Scientist: The target is the small ribosomal subunit protein bS6 from Bacillota: MTYESVIIFSPQLDEEALENAINRVQEVIKNGEGEIIKADRWGKRRLAYEIKDFTEGYYLLVEMNAPSSAVQELDRVLRISDDVIRHMIIRLNT

The starting binder is a nanobody: DVQLQESGGGLVQAGGSLRLSCAASGSLLSLALVGWWRQAPGKEREFVARINSSGDRRLADSVKGRFTISIDSAENTLALQMNRLKPEDTAVYYCFAFGADEYWGQGTQVTVSS

Computed backbone of the complex, before any changes:
Amino acid sequence: MTYESVIIFSPQLDEEALENAINRVQEVIKNGEGEIIKADRWGKRRLAYEIKDFTEGYYLLVEMNAPSSAVQELDRVLRISDDVIRHMIIRLNT
Amino acid sequence: DVQLQESGGGLVQAGGSLRLSCAASGSLLSLALVGWWRQAPGKEREFVARINSSGDRRLADSVKGRFTISIDSAENTLALQMNRLKPEDTAVYYCFAFGADEYWGQGTQVTVSS
């Protein structure tokens, strides 16, 4: 299954914390037997609306081939992460 | 808060074309992702196409080569051009946006007859 995730990280992360947060995303996917196709760092961008009192965020786009169980685990990890202010996951094989 | 309204659905014969439009109350270009999902009776809502904030387009494998997604920034509308329609494309088509929250339109029915 091919999936895409858009992840918006807290703008308060310094460079090392952001790198660690991005690596954790990749590790969750790989540990669930997923393969990362593409990981695009869009950098710090303005948000259309304020999210949790932020007007900016660091954007990451990840495209992956993964079983649905790995994607469910990624979704769970992103929901509880203090570093992530918003995320979504799209199944592209339709 | 973003309000989305679809238009352009209807009945068309197989092989035909339709163009869907989605009007938005907020700037589409400032959102992380805008796109189209569809839901056929008795099925889960499924991805059709999206444009992300860098302007990159992605379409579902089932519609590649037949559908085209675009934004008219002057009109602040998202469009889905659907060509060579098949009965399998019959569904309610929803405009979707992602940013501060997930925003869905109310849907527009597309029916493709054989």

How does it sit?

Colleague: A structure prediction model supplies every structure and outcome here, so nothing is measured. Numbering runs sequentially along each chain, not by an antibody scheme. The nanobody lies across the target's sheet. Its CDR3 residues Phe96 and Phe98 cover target Met88, while framework Trp37 and Phe47 meet target Ile90. In CDR2, Arg50 and Arg58 pair with target Glu4 and Glu63.

Scientist: Take leucine 33 to phenylalanine with serine 53 to valine. Leu33 in CDR1 grazes target Glu4, Val6, Met88 and Ile90, and Ser53 in CDR2 grazes target Trp42 and Arg45.

Colleague: The design ranks about the same and is not kept. Phe33 rests on target Val6, Met88 and Ile90, and Val53 on Trp42 and Arg45, but the added contact brings no predicted benefit.

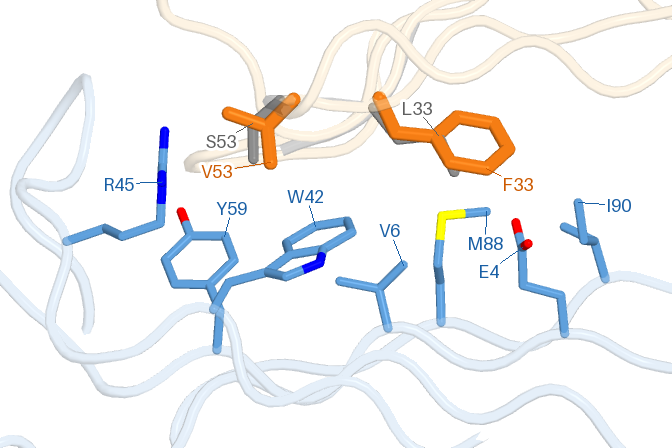
Leucine 33 to phenylalanine and serine 53 to valine near target Met88 and Trp42, with old side chains gray, new ones orange and target residues blue. Dashes in these pictures mark polar contacts in a single prediction; some don't hold up in repeat predictions, and the text doesn't count them.

Scientist: What about leucine 31 to methionine with glycine 99 to aspartate? Leu31 lies against target Tyr49, and Gly99 in CDR3 hardly reaches target Arg86.

Colleague: That is a predicted gain, and it becomes the best design so far. Asp99 hydrogen-bonds to target Tyr59 and the backbone of Ala48, while Met31 only skims target Arg45. The new bonds probably anchor CDR3, though the mutations are not separated.

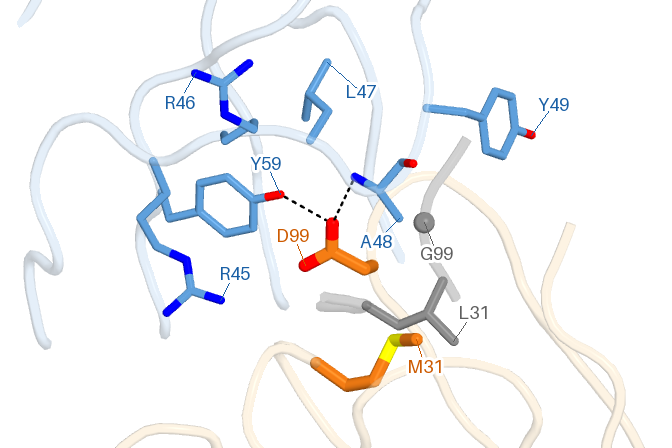
Glycine 99 to aspartate and leucine 31 to methionine, with target Arg45, Ala48 and Tyr59.

Scientist: From there, arginine 50 to glycine with tyrosine 103 to phenylalanine? Arg50 has its salt bridge to target Glu4, and Tyr103 in CDR3 brushes target Tyr49.

Colleague: The modelled interface deteriorates sharply. Phe103 settles on target Tyr49, but Gly50 makes no lasting contact. Binder Arg58 picks up target Glu4, apparently without making up for the missing arginine.

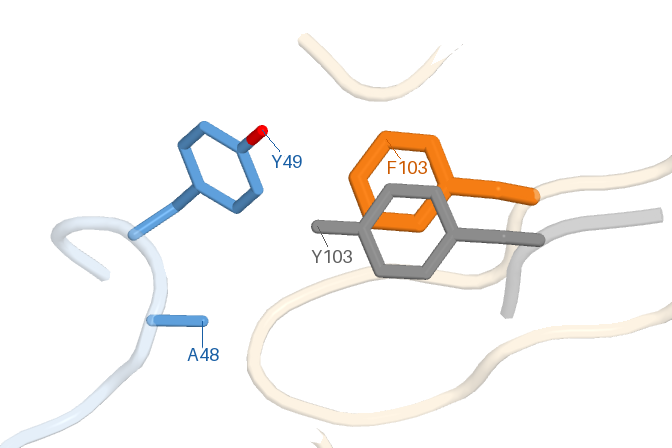
Tyrosine 103 to phenylalanine beside target Ala48 and Tyr49.

Scientist: And serine 53 to alanine with alanine 100 to threonine? Ser53 now touches target Trp42 and hydrogen-bonds to Arg45. Ala100 meets target Tyr49 and Ile51, with a backbone bond to Arg86.

Colleague: The ranking is level, so neither is kept. Thr100 adds contact with target Leu47 and Ala48, while Ala53 stays on Trp42 without the Arg45 bond. Those effects may cancel.

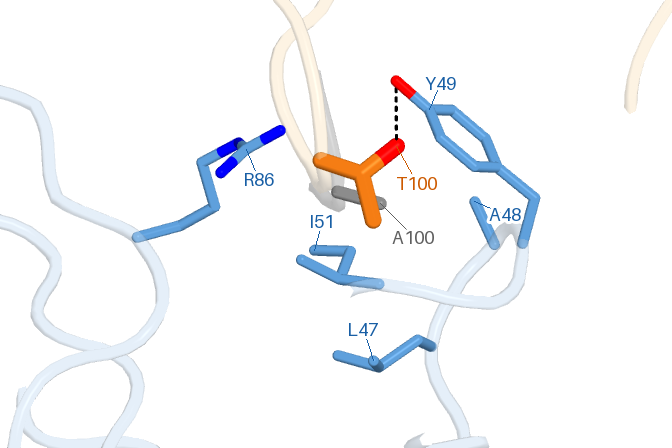
Alanine 100 to threonine among target Leu47, Tyr49 and Ile51.

Scientist: Suppose serine 53 to glutamate comes with aspartate 99 to arginine. Ser53 bonds to target Arg45, and Asp99 to target Ala48 and Tyr59.

Colleague: It ranks lower. Glu53 forms a salt bridge with target Arg45, but Arg99 merely leans on Ala48. Losing both of the aspartate's hydrogen bonds plausibly outweighs the new charge pair.

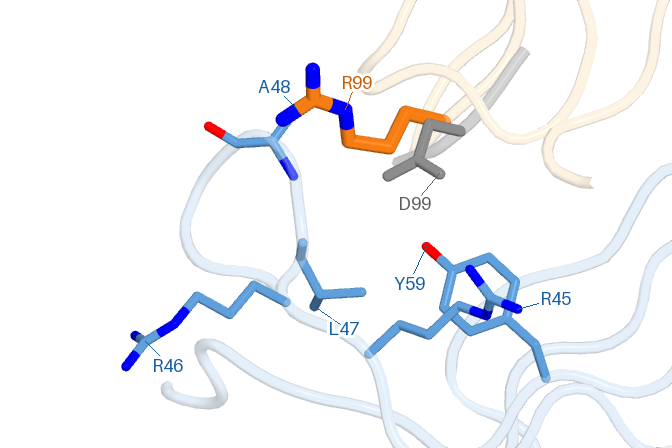
Aspartate 99 to arginine near target Ala48 and Tyr59.

Scientist: How about aspartate 56 to glutamine with aspartate 99 to phenylalanine? Asp56 in CDR2 pairs with target Lys38, and Asp99 holds those same two bonds.

Colleague: A predicted loss. Gln56 reduces the salt bridge to a hydrogen bond. Phe99 spreads over target Arg45, Arg46, Leu47 and Tyr59 and bonds to Tyr59 through its backbone, but lets go of Ala48. Bulk seems a poor substitute for these carboxylates.

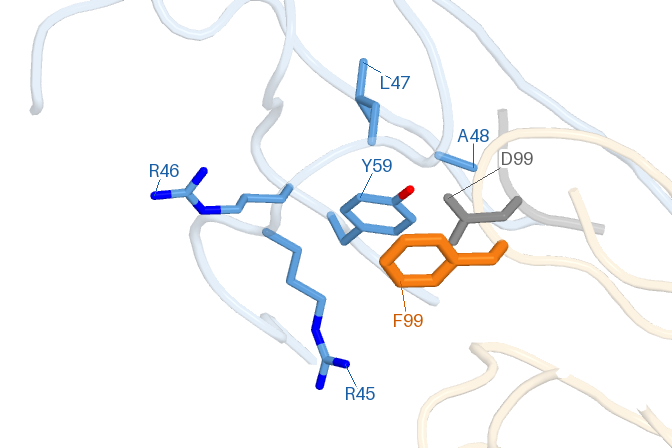
Aspartate 99 to phenylalanine beside target Arg45, Leu47 and Tyr59.

Scientist: In CDR2, asparagine 52 to threonine with serine 54 to valine? Asn52 contacts target Leu61, and Ser54 scarcely meets target Asp40.

Colleague: The modelled interface improves, making this the best design so far. Both new residues sit against target Trp42, though binder Ser53 comes off it. Their methyl groups likely suit the broad indole ring.

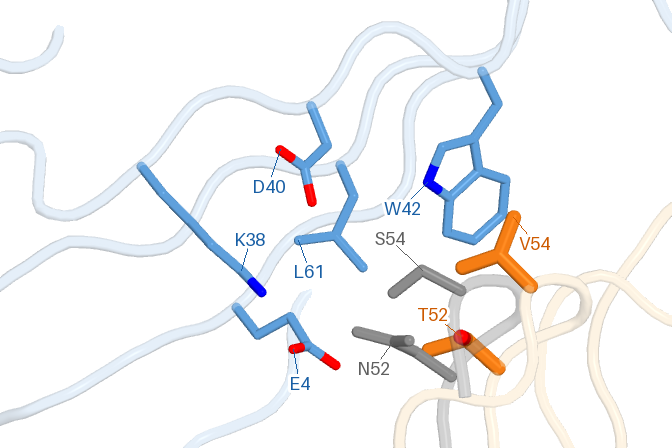
Asparagine 52 to threonine and serine 54 to valine around target Trp42.

Scientist: On that design, leucine 33 to serine with tyrosine 103 to isoleucine? Leu33 now rests on target Ile90, and Tyr103 is at the fringe of target Tyr49.

Colleague: This one ranks lower. Ser33 only grazes target Met88, Ile103 stays peripheral, and binder Val2 leaves target Tyr49. A small polar residue at 33 probably leaves the hydrophobic patch poorly covered.

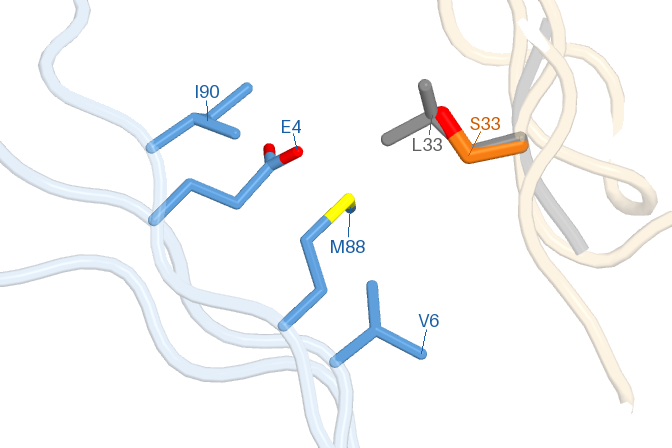
Leucine 33 to serine near target Val6, Met88 and Ile90.

Scientist: What follows from arginine 50 to leucine with glutamate 102 to methionine? Arg50 now bridges target Glu4 and Glu63, while Glu102 in CDR3 skims target Arg86 and Met88.

Colleague: A large predicted loss. Met102 reaches target Met88 as binder Phe96 loses it, and Leu50 hardly touches anything. The two target glutamates likely need a positive partner, which leucine cannot be.

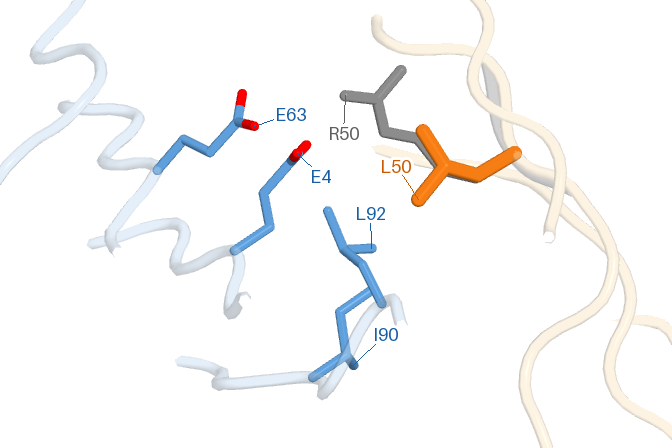
Arginine 50 to leucine facing target Glu4 and Glu63.

Scientist: In CDR1, serine 30 to proline with leucine 33 to valine? Ser30 brushes target Arg45 and Ala48, and Leu33 lies on target Ile90.

Colleague: There is no clear predicted change, and the pair is left behind. Pro30 meets target Ala48, and Val33 meets Met88. Position 33 appears to accept hydrophobic side chains of several sizes.

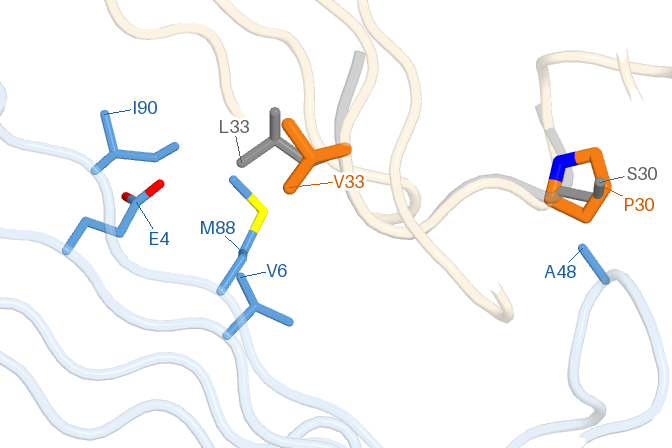
Leucine 33 to valine and serine 30 to proline, with target Met88 and Ala48.

Scientist: Then serine 30 to glutamate with alanine 32 to valine? Ser30 has only those faint contacts, and Ala32 sits against target Tyr59.

Colleague: The modelled interface deteriorates. Glu30 touches target Ala48 and Val32 adds target Val6, but binder Phe98 loses Val6 and Asp56 loses its salt bridge. The larger valine may crowd its neighbours.

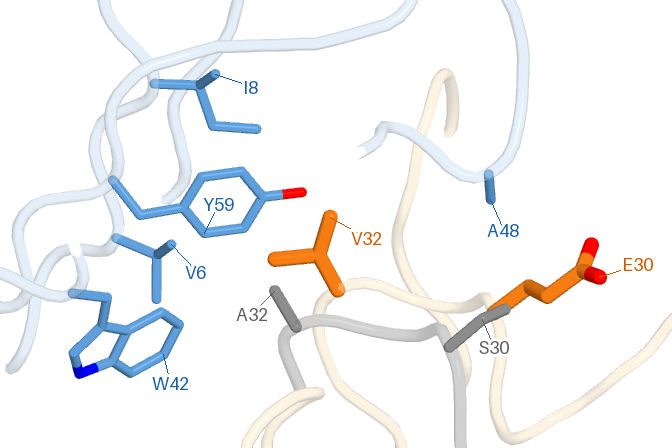
Alanine 32 to valine and serine 30 to glutamate, near target Val6, Tyr59 and Ala48.

Scientist: Consider arginine 50 to threonine with phenylalanine 98 to isoleucine. Arg50 holds both target glutamates, and Phe98 covers target Val6, Arg86, His87 and Met88.

Colleague: It ranks far lower, and the model cannot place the binder reliably, so there are no new contacts to interpret. Removing a charged anchor and an aromatic one together is the likely cause.

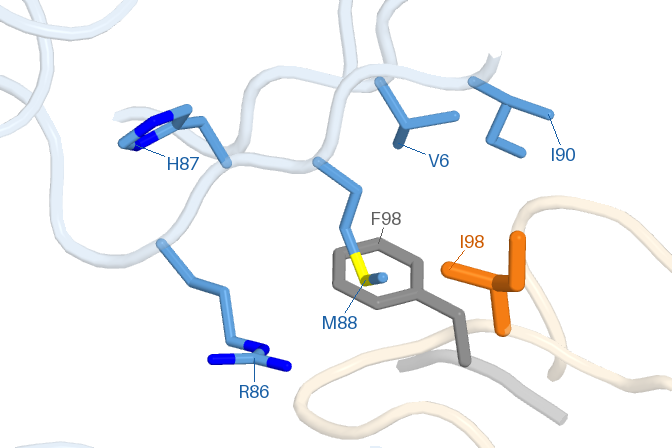
Phenylalanine 98 to isoleucine, with target Val6, His87 and Met88.

Scientist: And threonine 52 to leucine with phenylalanine 98 to valine? Thr52 rests on target Trp42, and Phe98 spans the patch from target Val6 to Met88.

Colleague: The predicted loss is large, and the binder shifts position. Leu52 touches target Val6 and Trp42, but Val98 retains only Met88. Valine is probably too short to fill the ring's place.

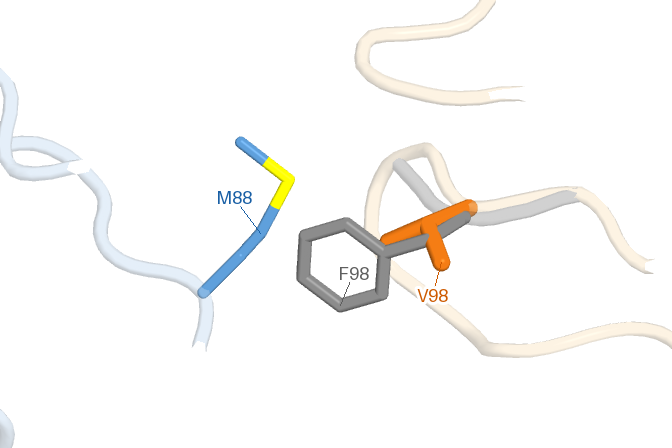
Phenylalanine 98 to valine beside target Met88, with the old binder overlaid on the new pose.

Scientist: What of serine 53 to glutamine with phenylalanine 98 to arginine? Ser53 hydrogen-bonds to target Arg45, and Phe98 fills that same patch.

Colleague: The modelled interface deteriorates badly. Gln53 loses the bond, Arg98 keeps just target Met88, and binder Phe96 comes away from Met88. A positive charge seems ill suited to a largely nonpolar site bordered by target Arg86.

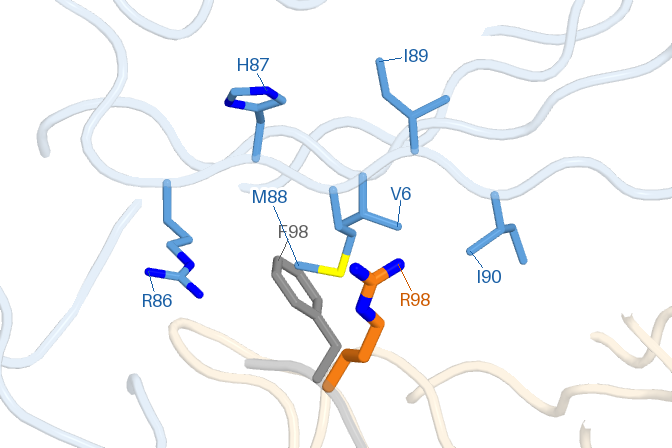
Phenylalanine 98 to arginine near target Val6, Arg86 and Met88.

Scientist: How does phenylalanine 98 to leucine fare with aspartate 99 to serine? Phe98 lies on the target sheet, and Asp99 bonds to target Ala48 and Tyr59.

Colleague: It ranks much lower, with the binder displaced. Leu98 contacts only target Met88, and Ser99 makes neither hydrogen bond. CDR3 likely loses two neighbouring holds at once.

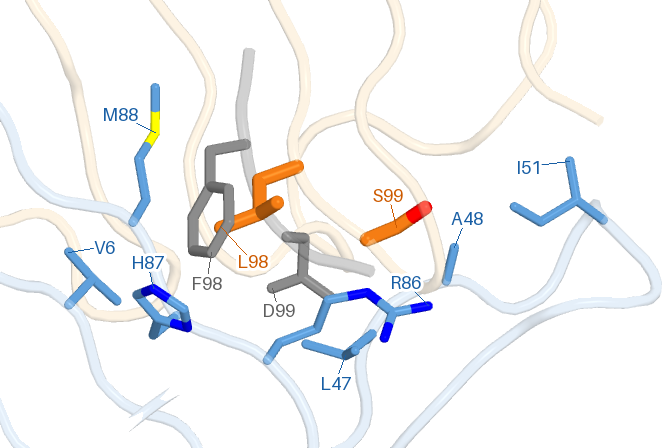
Aspartate 99 to serine and phenylalanine 98 to leucine, with target Ala48, Arg86 and Met88.

Scientist: Now arginine 58 to glutamine with phenylalanine 96 to aspartate? Arg58 pairs with target Glu63 and touches Leu92, while Phe96 covers target Met88.

Colleague: That gives a heavy predicted loss. Gln58 keeps target Leu92 without the salt bridge, and Asp96 hardly meets Met88. Either the missing charge pair or a carboxylate beside a hydrophobic surface could be responsible.

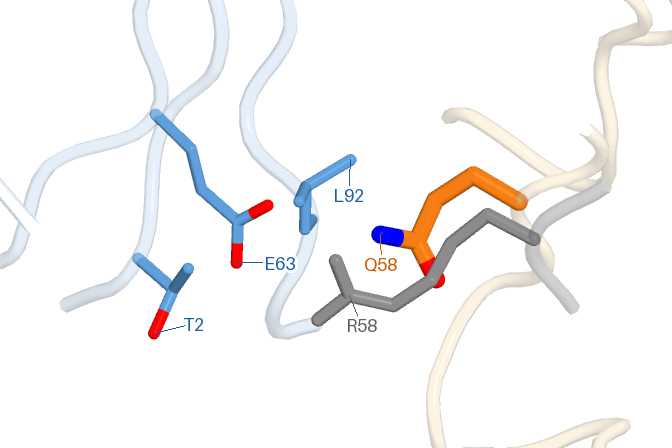
Arginine 58 to glutamine near target Glu63 and Leu92.

Scientist: What about serine 53 to alanine with alanine 100 to threonine, now with Thr52 and Val54 present? Ser53 bonds to target Arg45, and Ala100 contacts target Tyr49, Ile51 and Arg86.

Colleague: Here it ranks higher and becomes the best design so far. Ala53 gains target Trp42, and Thr100 adds target Leu47 while keeping its backbone bond to Arg86, although binder Asp101 loses its salt bridge there. Earlier, Ser53 already touched Trp42, so alanine may have more to offer between these new neighbours.

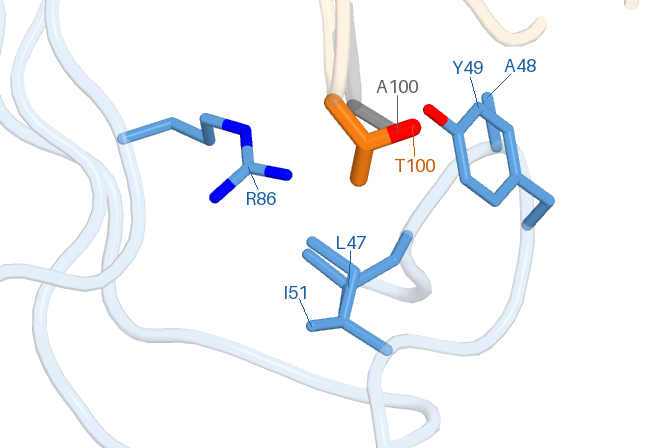
Alanine 100 to threonine with target Leu47, Tyr49, Ile51 and Arg86.

Scientist: From that design, phenylalanine 96 to tryptophan with phenylalanine 98 to isoleucine? Both rings touch target Met88, and Phe98 also meets Val6 and His87.

Colleague: It ranks far lower. Trp96 moves onto target Ile90, which binder Phe47 loses, and Ile98 holds only Met88. Every design replacing Phe98 falls steeply, suggesting its ring matters, though each also carries a second mutation.

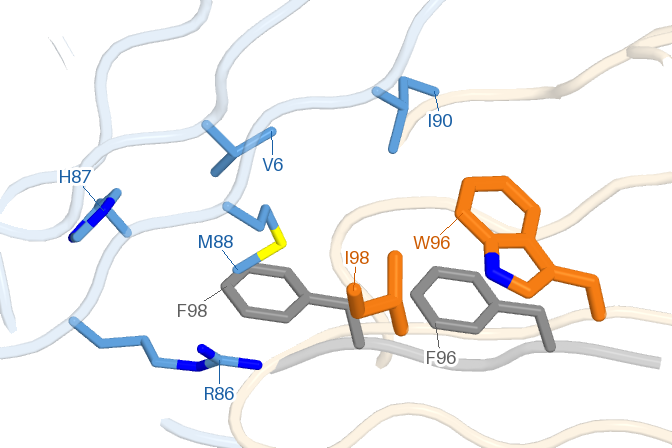
Phenylalanine 98 to isoleucine and phenylalanine 96 to tryptophan, near target Val6, Met88 and Ile90.

Scientist: Which design is best overall?

Colleague: The one carrying Met31, Thr52, Ala53, Val54, Asp99 and Thr100. It ranks far higher than the start, and its interface is predicted with confidence: DVQLQESGGGLVQAGGSLRLSCAASGSLLSMALVGWWRQAPGKEREFVARITAVGDRRLADSVKGRFTISIDSAENTLALQMNRLKPEDTAVYYCFAFDTDEYWGQGTQVTVSS

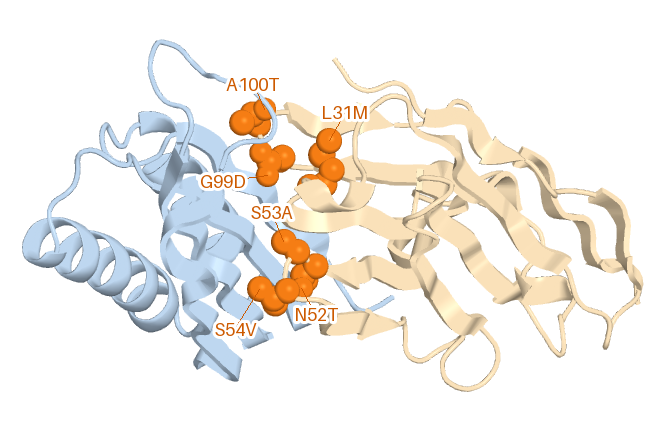
The final complex, with the target pale blue, the binder pale orange and the side chains that differ from the start as orange spheres.

Scientist: So what does this target want from a binder?

Colleague: The predictions favor hydrophobic cover over target Val6, Met88 and Ile90, from binder Phe96, Phe98 and a nonpolar residue at 33, alongside framework Trp37 and Phe47. They favor complementary charges around it: binder Arg50 and Arg58 facing target Glu4 and Glu63, and Asp56 facing target Lys38. Compact, methyl-bearing residues at binder 52 to 54 suit target Trp42. Binder Asp99 supplies hydrogen bonds to target Ala48 and Tyr59, and Thr100 fits against target Leu47, Tyr49 and Ile51.

Since the mutations come in pairs, single-position lessons are inferences. Still, the predictions argue against removing either arginine, replacing Phe98 or Asp99, putting polar residues on the hydrophobic patch, or adding bulk at the expense of existing bonds.